Engineer: The target is a 4Fe-4S ferredoxin iron-sulfur binding domain-containing protein from Nitrososphaera, with this sequence: MPIDPNFQANRVATTFENLKVWKNKISNLGIYGTNVAVDFDLCVGDGACIEVCPTNVFDWQGVGADRKALPSRERDCIYCFGCEAVCPKFAIRVSKP

The starting binder is a nanobody, numbered sequentially along its chain: QGQLVESGGGLVQPGGSLRLSCADAGDNLSRYLTAWYRQAPGKERELVARILPSGEPAYADFVKGRFTISRDNAKSTLYLQMNSLKPEDTAMYYCARFEILSRRGLKSYWGQGTRVTVSA

Here is the predicted structure of the unmutated complex.
């Protein structure tokens, strides 16, 4: 199941290192970021988004099999939508503010 | 540049079918990750389907088996077969290709779009 495109309407936000983290009752880890959002409950740490991003929006968060792509610099996104297209789990949603 | 050209849009009744096509006169689309996106009035652009250079397809959840992305490598043409069309499928449909640059990230290329209208 892909990232919920309406996650902001049905989740509560907390903060992690100046990023919003969006959760509801069924979230384990939640969705990190807003304009470049990664659902950590879907992300499998493939790394395709990190490798292709032309403006280096993402960092690795965590280690080994549990690592995730953290959208640390979402404000630097140029909205090419490449990270959405390459993600094998459709864990990424890009939206212009 | 405007290298990608979509065609096949039009007006269709609910339950109908359309086949969208996308061609690139300047390059062979089979070498790229290619995708169909759509944008309805007042909504953000959203991924519909994508196909890897390997030919592996994937679909947005709202497709629910109604659409099929495919590619004709000999003609360098990307297709979207849309069946069981609904009014909520009304949108401008865009073809995209993504050039993955391992050292420089990714470049995306977009067509001008073809309009699909589904109305009773």

Analyst: Every complex discussed here is a model, and every binding outcome is a prediction drawn from those models rather than a measurement.

Engineer: The first trial is A58G, in the binder's CDR2. What does it do?

Analyst: It is predicted to boost binding, so it becomes the template, the design that the next mutation is made on. A58 rests against target F90, which glycine only grazes. Binder R50 gains a hydrogen bond to the target's C87 backbone and binder L52 meets target V86, while binder S108 lets go of target C80. Removing the methyl group may let CDR2 settle closer.

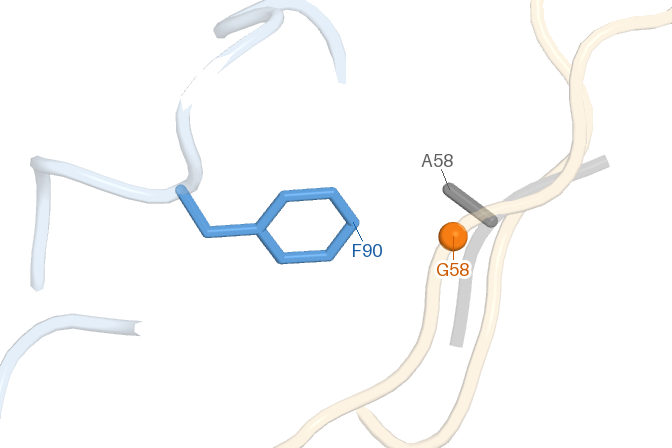
A58G beside target F90, with the old side chain in gray, the new one in orange and the target in blue. Throughout, dashed lines are the polar contacts of just the one model drawn; the text follows the consensus of the predictions, so the two can differ.

Engineer: What about G58F at the same position?

Analyst: Predicted affinity is far lower, and G58 stays. Where glycine brushes target F90, phenylalanine leaves the model without a reliable binding position. Two aromatic rings can pack well together, but there is probably no room for a second one here.

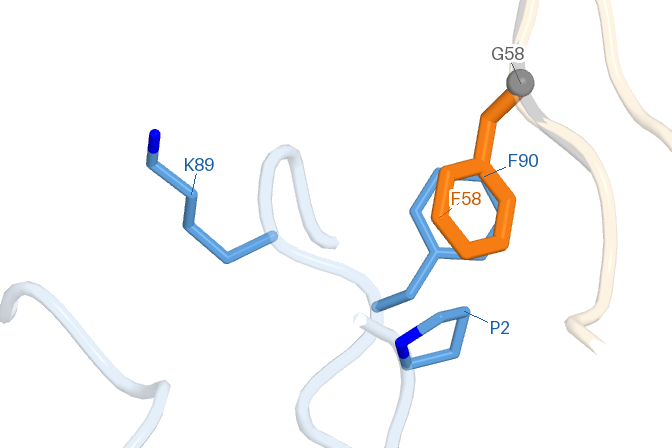
G58F laid onto the template's pose, with target P2, K89 and F90.

Engineer: How does Y59F/L106I fare, in CDR2 and CDR3?

Analyst: Predicted affinity is about the same, so neither is kept. Binder Y59 skims target P2 and F90, and F59 skims only F90. Binder I106 preserves leucine's backbone hydrogen bond with target V52 and its packing against V52 and G82, and adds P54. Binder S108 regains its bond to target C80, while binder R45 leaves target F81. The conservative pair seems tolerated.

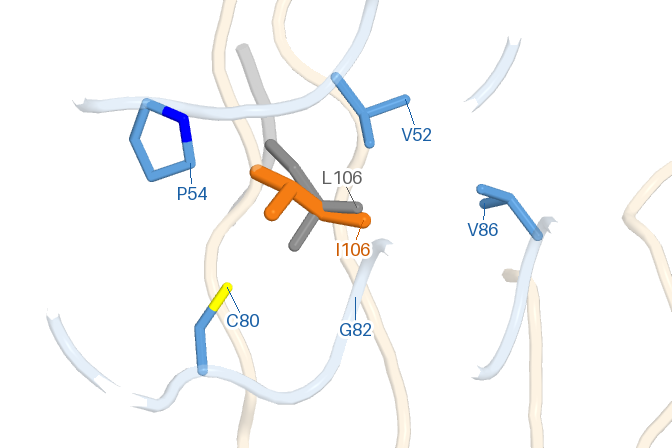
L106I with target V52, P54, C80, G82 and V86.

Engineer: And L52D, which puts a negative charge in CDR2?

Analyst: It is expected to bind about as well, and the template is unchanged. Aspartate gives up leucine's packing against target V86, while binder S108 again bonds to the target's C80 backbone. That suggests this hydrophobic contact is dispensable, or that its loss is offset.

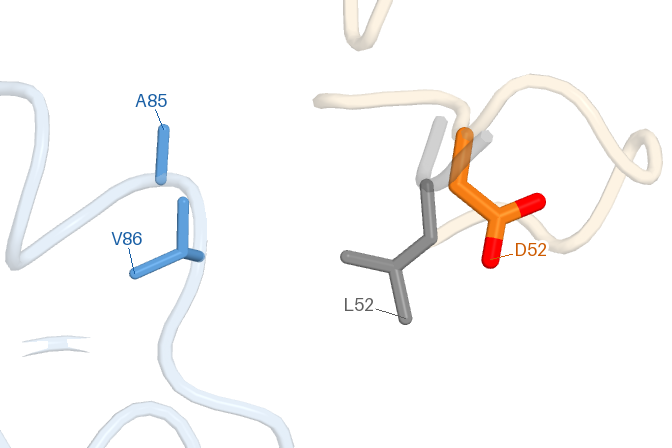
L52D with target A85 and V86.

Engineer: What happens with L106W in CDR3?

Analyst: This is expected to be a much weaker binder, so leucine remains. L106 lies against target V52 and G82 and shares a backbone hydrogen bond with V52. With tryptophan, no convincing complex emerges, perhaps because the large indole cannot fit where the two backbones come so close.

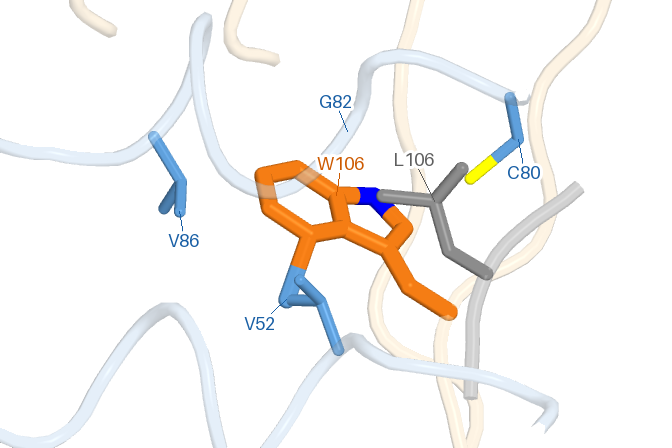
L106W with target V52, C80, G82 and V86.

Engineer: What does S102G do in the same loop?

Analyst: Predicted affinity is higher, and G102 joins the template. Serine has no lasting contact, and glycine only brushes target E51. Nearby, however, binder R104 gains a backbone-to-backbone hydrogen bond with target E51 and packs against target C53, and binder S108 bonds to the target's C80 backbone. Glycine's conformational freedom may help the loop position these neighbors.

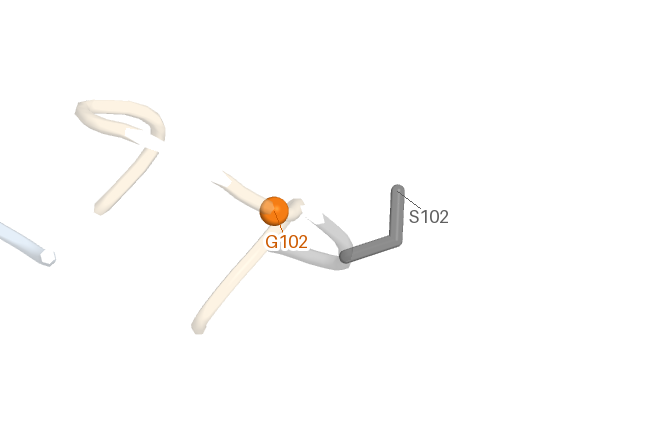
S102G, with no target residue near enough to draw.

Engineer: How about L33I/G102Y, in CDR1 and CDR3?

Analyst: The pair is predicted to diminish binding sharply and is dropped. In the template, binder L33 covers target A85 and V86, and binder G102 sits at the edge of target E51. The variant cannot be placed with confidence. Tyrosine might restrict the loop, or the beta-branched isoleucine might fit poorly, but this trial cannot separate them.

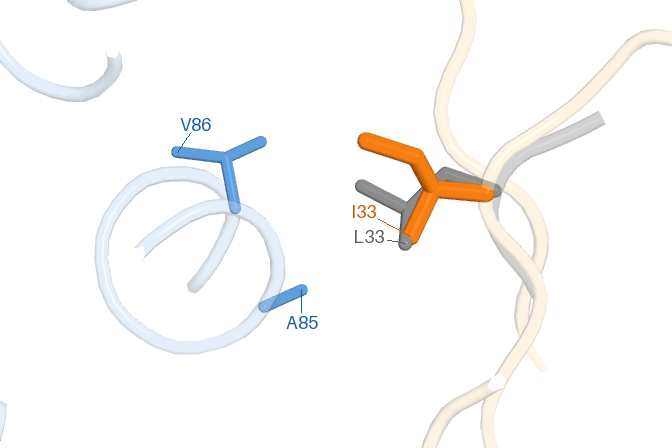
L33I with target A85 and V86.

Engineer: What comes of Y32H in CDR1?

Analyst: It is expected to be a stronger binder, and H32 is carried forward. Neither tyrosine nor the smaller, more polar histidine touches the target consistently, so the contacts do not explain the gain.

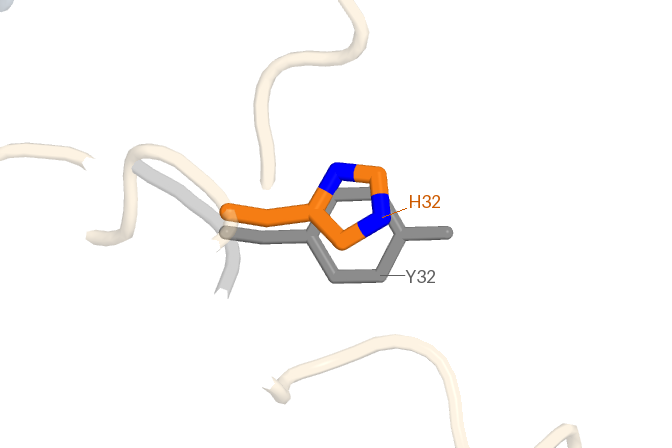
Y32H, with no target residue within drawing range.

Engineer: R50W/R103I replaces arginines in CDR2 and CDR3. What is the result?

Analyst: Predicted affinity is much lower, so both arginines stay. Binder R50 hydrogen bonds to the target's A85 backbone and leans on target F90, while binder R103 lies against target E51. With hydrophobic replacements, the model finds no dependable arrangement. Losing the backbone bond is a plausible cause, though either mutation could contribute.

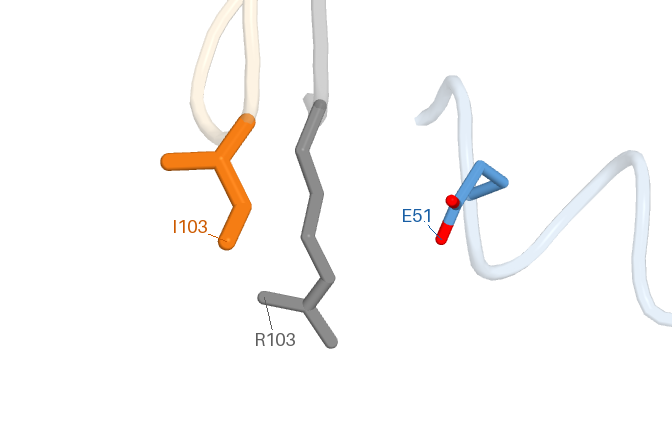
R103I laid onto the template's pose, with target E51.

Engineer: What about L52I in CDR2?

Analyst: It is predicted to diminish binding and is not kept. Isoleucine loses leucine's contact with target V86. Binder E44 also trades its salt bridge with target R93 for a bond to the target's K96 backbone, and binder R45 meets target F81. Since aspartate loses V86 at no predicted cost, the wider rearrangement is a likelier explanation than that contact alone.

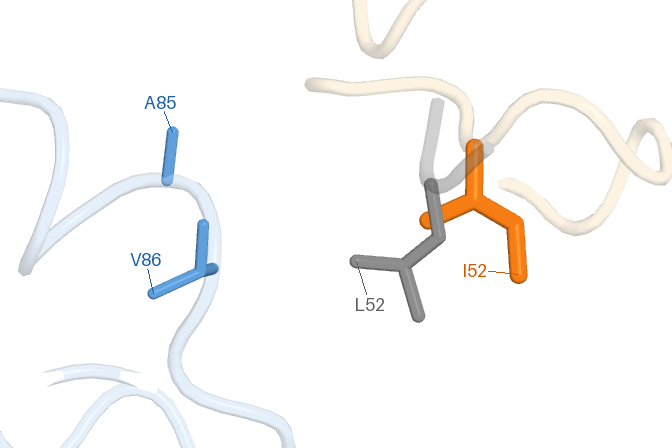
L52I with target A85 and V86.

Engineer: How does G105R/S108T in CDR3 turn out?

Analyst: Predicted affinity is higher, and both enter the template. Binder position 105 only grazes target V52, as glycine or as arginine. Binder T108 keeps serine's hydrogen bond to the target's C80 backbone but loses the packing there. These contacts offer no clear reason for the improvement, and neither mutation can be credited alone.

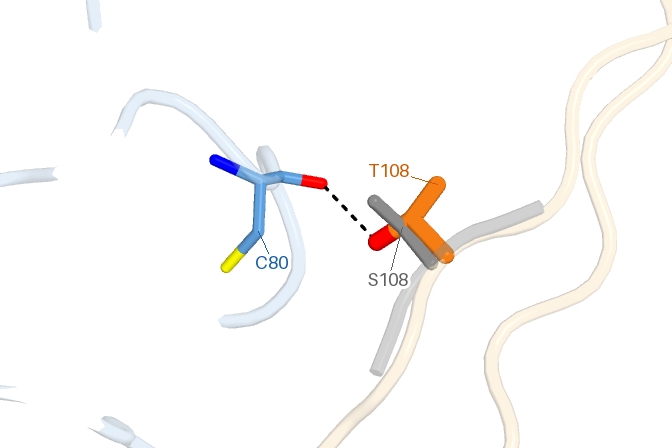
S108T with target C80.

Engineer: F98Y adds a hydroxyl to a CDR3 ring. What follows?

Analyst: The variant is expected to be a weaker binder, so it is set aside. F98 spans target F81, G82 and A85. Tyrosine gains a hydrogen bond to the target's C80 backbone but loses A85. Binder Y37 also loses its bond to target E84, and binder L106 comes off target C80 and G82. Satisfying the hydroxyl may shift the ring, costing more than the new bond repays.

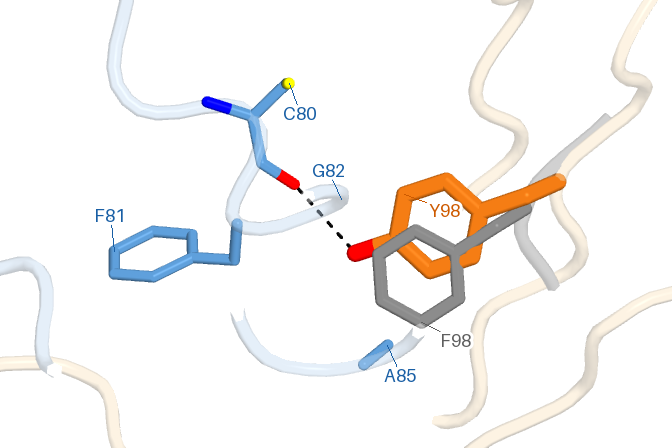
F98Y with target C80, F81, G82 and A85.

Engineer: And L33R in CDR1?

Analyst: Predicted affinity is lower, and L33 stays. Leucine packs against target A85 and V86, whereas arginine keeps only V86. Binder R50 loses its bond to the target's A85 backbone, and binder L106 leaves target C80. New contacts from binder D61 to target M1 and binder R103 to target E51 apparently do not compensate. A long, charged chain probably suits this nonpolar patch poorly.

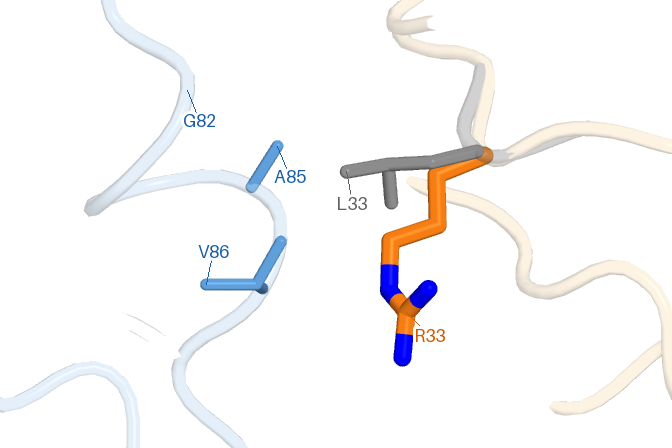
L33R with target G82, A85 and V86.

Engineer: What does R50G/G58M do in CDR2?

Analyst: It is predicted to diminish binding greatly, and the template stands. Binder R50 bonds to the target backbone at A85 and C87 and rests on target F90, which binder G58 lightly touches. The variant has no trustworthy bound model. Glycine removes the arginine's hydrogen bond donors, and methionine may crowd position 58, so either could be responsible.

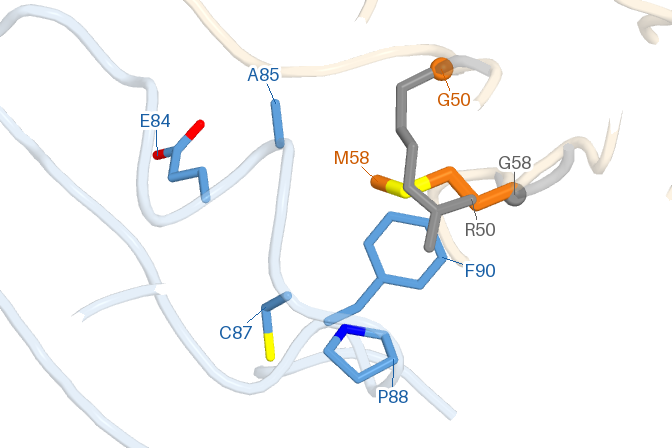
R50G/G58M laid onto the template's pose, with target E84, A85, C87, P88 and F90.

Engineer: How about R103Y in CDR3?

Analyst: Predicted affinity is essentially unchanged, so R103 is retained. In this template, arginine makes only glancing contact with target I50 and E51, while tyrosine packs against E51. The position appears to tolerate losing its positive charge.

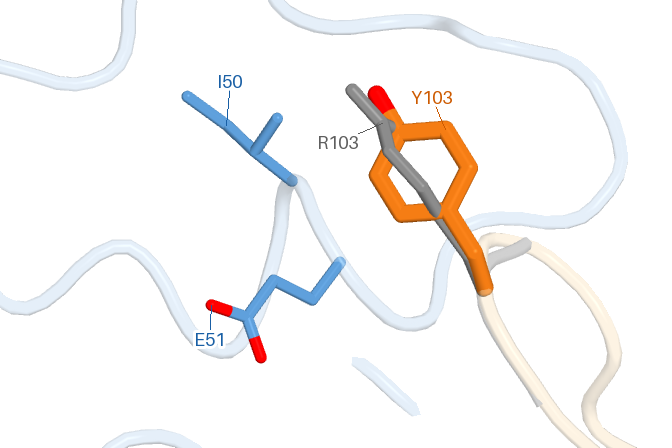
R103Y with target I50 and E51.

Engineer: What is the outcome of G58Y/R104T, in CDR2 and CDR3?

Analyst: It is expected to be a far weaker binder and is discarded. Binder G58 skims target F90, while binder R104 pairs its backbone with target E51, packs against target C53 and N56, and hydrogen bonds to N56. The variant finds no reliable fit. Threonine lacks arginine's reach, but G58F suggests that a ring at 58 could explain the loss by itself.

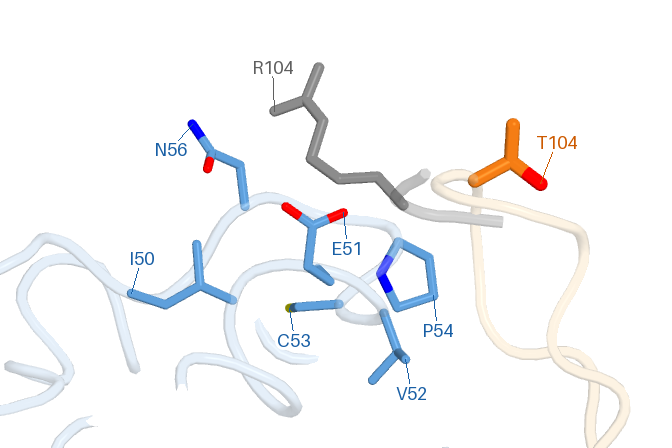
R104T laid onto the template's pose, with target I50, E51, V52, C53, P54 and N56.

Engineer: What about R50L on its own, in CDR2?

Analyst: Predicted affinity is far lower, so arginine stays. R50 bonds to the target's A85 and C87 backbone and lies against target F90, and with leucine the binder's placement becomes uncertain. Leucine offers a nonpolar surface, but its side chain cannot donate hydrogen bonds. This points to the guanidinium group as important, consistent with both paired trials that remove it.

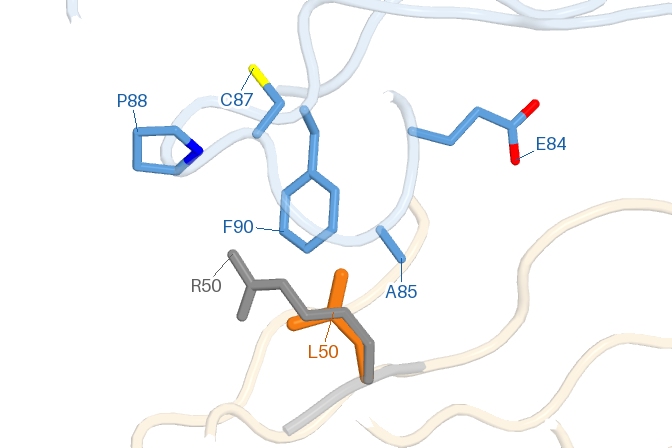
R50L laid onto the template's pose, with target E84, A85, C87, P88 and F90.

Engineer: How does L106W fare on the current template, with its altered CDR3?

Analyst: It is again predicted to diminish binding severely and is not adopted. Leucine now nestles against target V52, C80 and G82, and tryptophan still yields no credible complex. The same result in two backgrounds supports the idea that space is limited here.

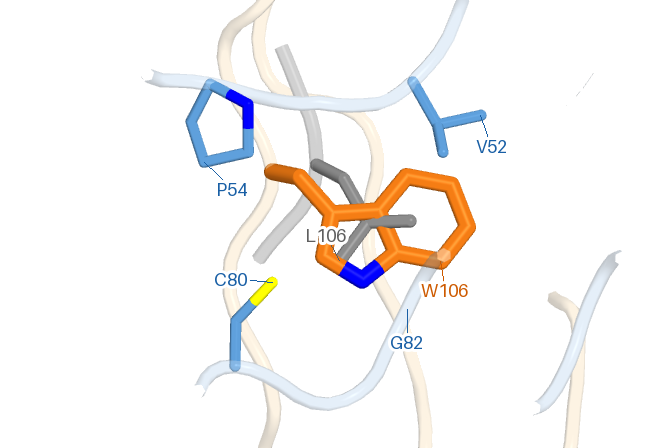
L106W with target V52, P54, C80 and G82.

Engineer: And F98W in CDR3?

Analyst: It is predicted to boost binding and becomes the template. Tryptophan keeps phenylalanine's packing against target F81, G82 and A85 and adds a hydrogen bond to the target's C80 backbone, a bond that binder T108 gives up. Binder L106 moves from target C80 and G82 to P54, and binder R103 packs against target E51. Unlike tyrosine, the indole seems able to donate that bond while still covering A85.

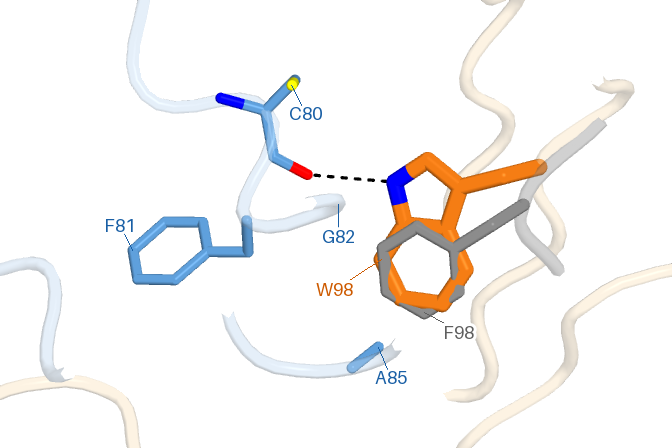
F98W with target C80, F81, G82 and A85.

Engineer: Which design is best overall?

Analyst: The one carrying Y32H/A58G/F98W/S102G/G105R/S108T. Its predicted affinity is far higher than the starting design's, and its interface is modeled with confidence. Its sequence is: QGQLVESGGGLVQPGGSLRLSCADAGDNLSRHLTAWYRQAPGKERELVARILPSGEPGYADFVKGRFTISRDNAKSTLYLQMNSLKPEDTAMYYCARWEILGRRRLKTYWGQGTRVTVSA

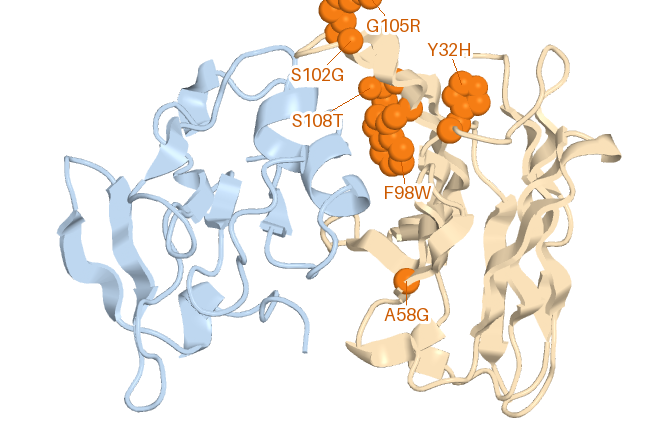
The whole final complex, with the target in pale blue, the binder in pale orange and side chains that differ from the start as orange spheres.

Engineer: What does this target want from a binder?

Analyst: The predictions favor close nonpolar packing combined with hydrogen bonds to the target's backbone. Along the target stretch from C80 to F90, that means arginine at binder position 50, bonding to A85 and C87, and tryptophan at binder position 98, bonding to C80 while covering F81, G82 and A85. Leucine at binder position 33 suits the helical target residues A85 and V86.

Around target E51 to N56, the models favor a medium-sized aliphatic residue at binder position 106, which joins binder I100 on target V52. They also favor glycine at binder position 102, which may help binder R104 engage. Binder R103 forms a salt bridge with target E51 in the final model, though tyrosine is tolerated there in an earlier template.

The framework also carries the interface, although no trial mutates it. Binder Y37 and W110 meet target F81, binder L47 meets target F90, and binder E44 pairs with target R93. Binder H32 and the R105/T108 pair are favored without a clear structural reason.

The predictions favor keeping glycine at binder position 58 and avoiding bulk there. They also argue against replacing the binder's R50, and against tryptophan at 106, arginine at 33, isoleucine at 52 and tyrosine at 98.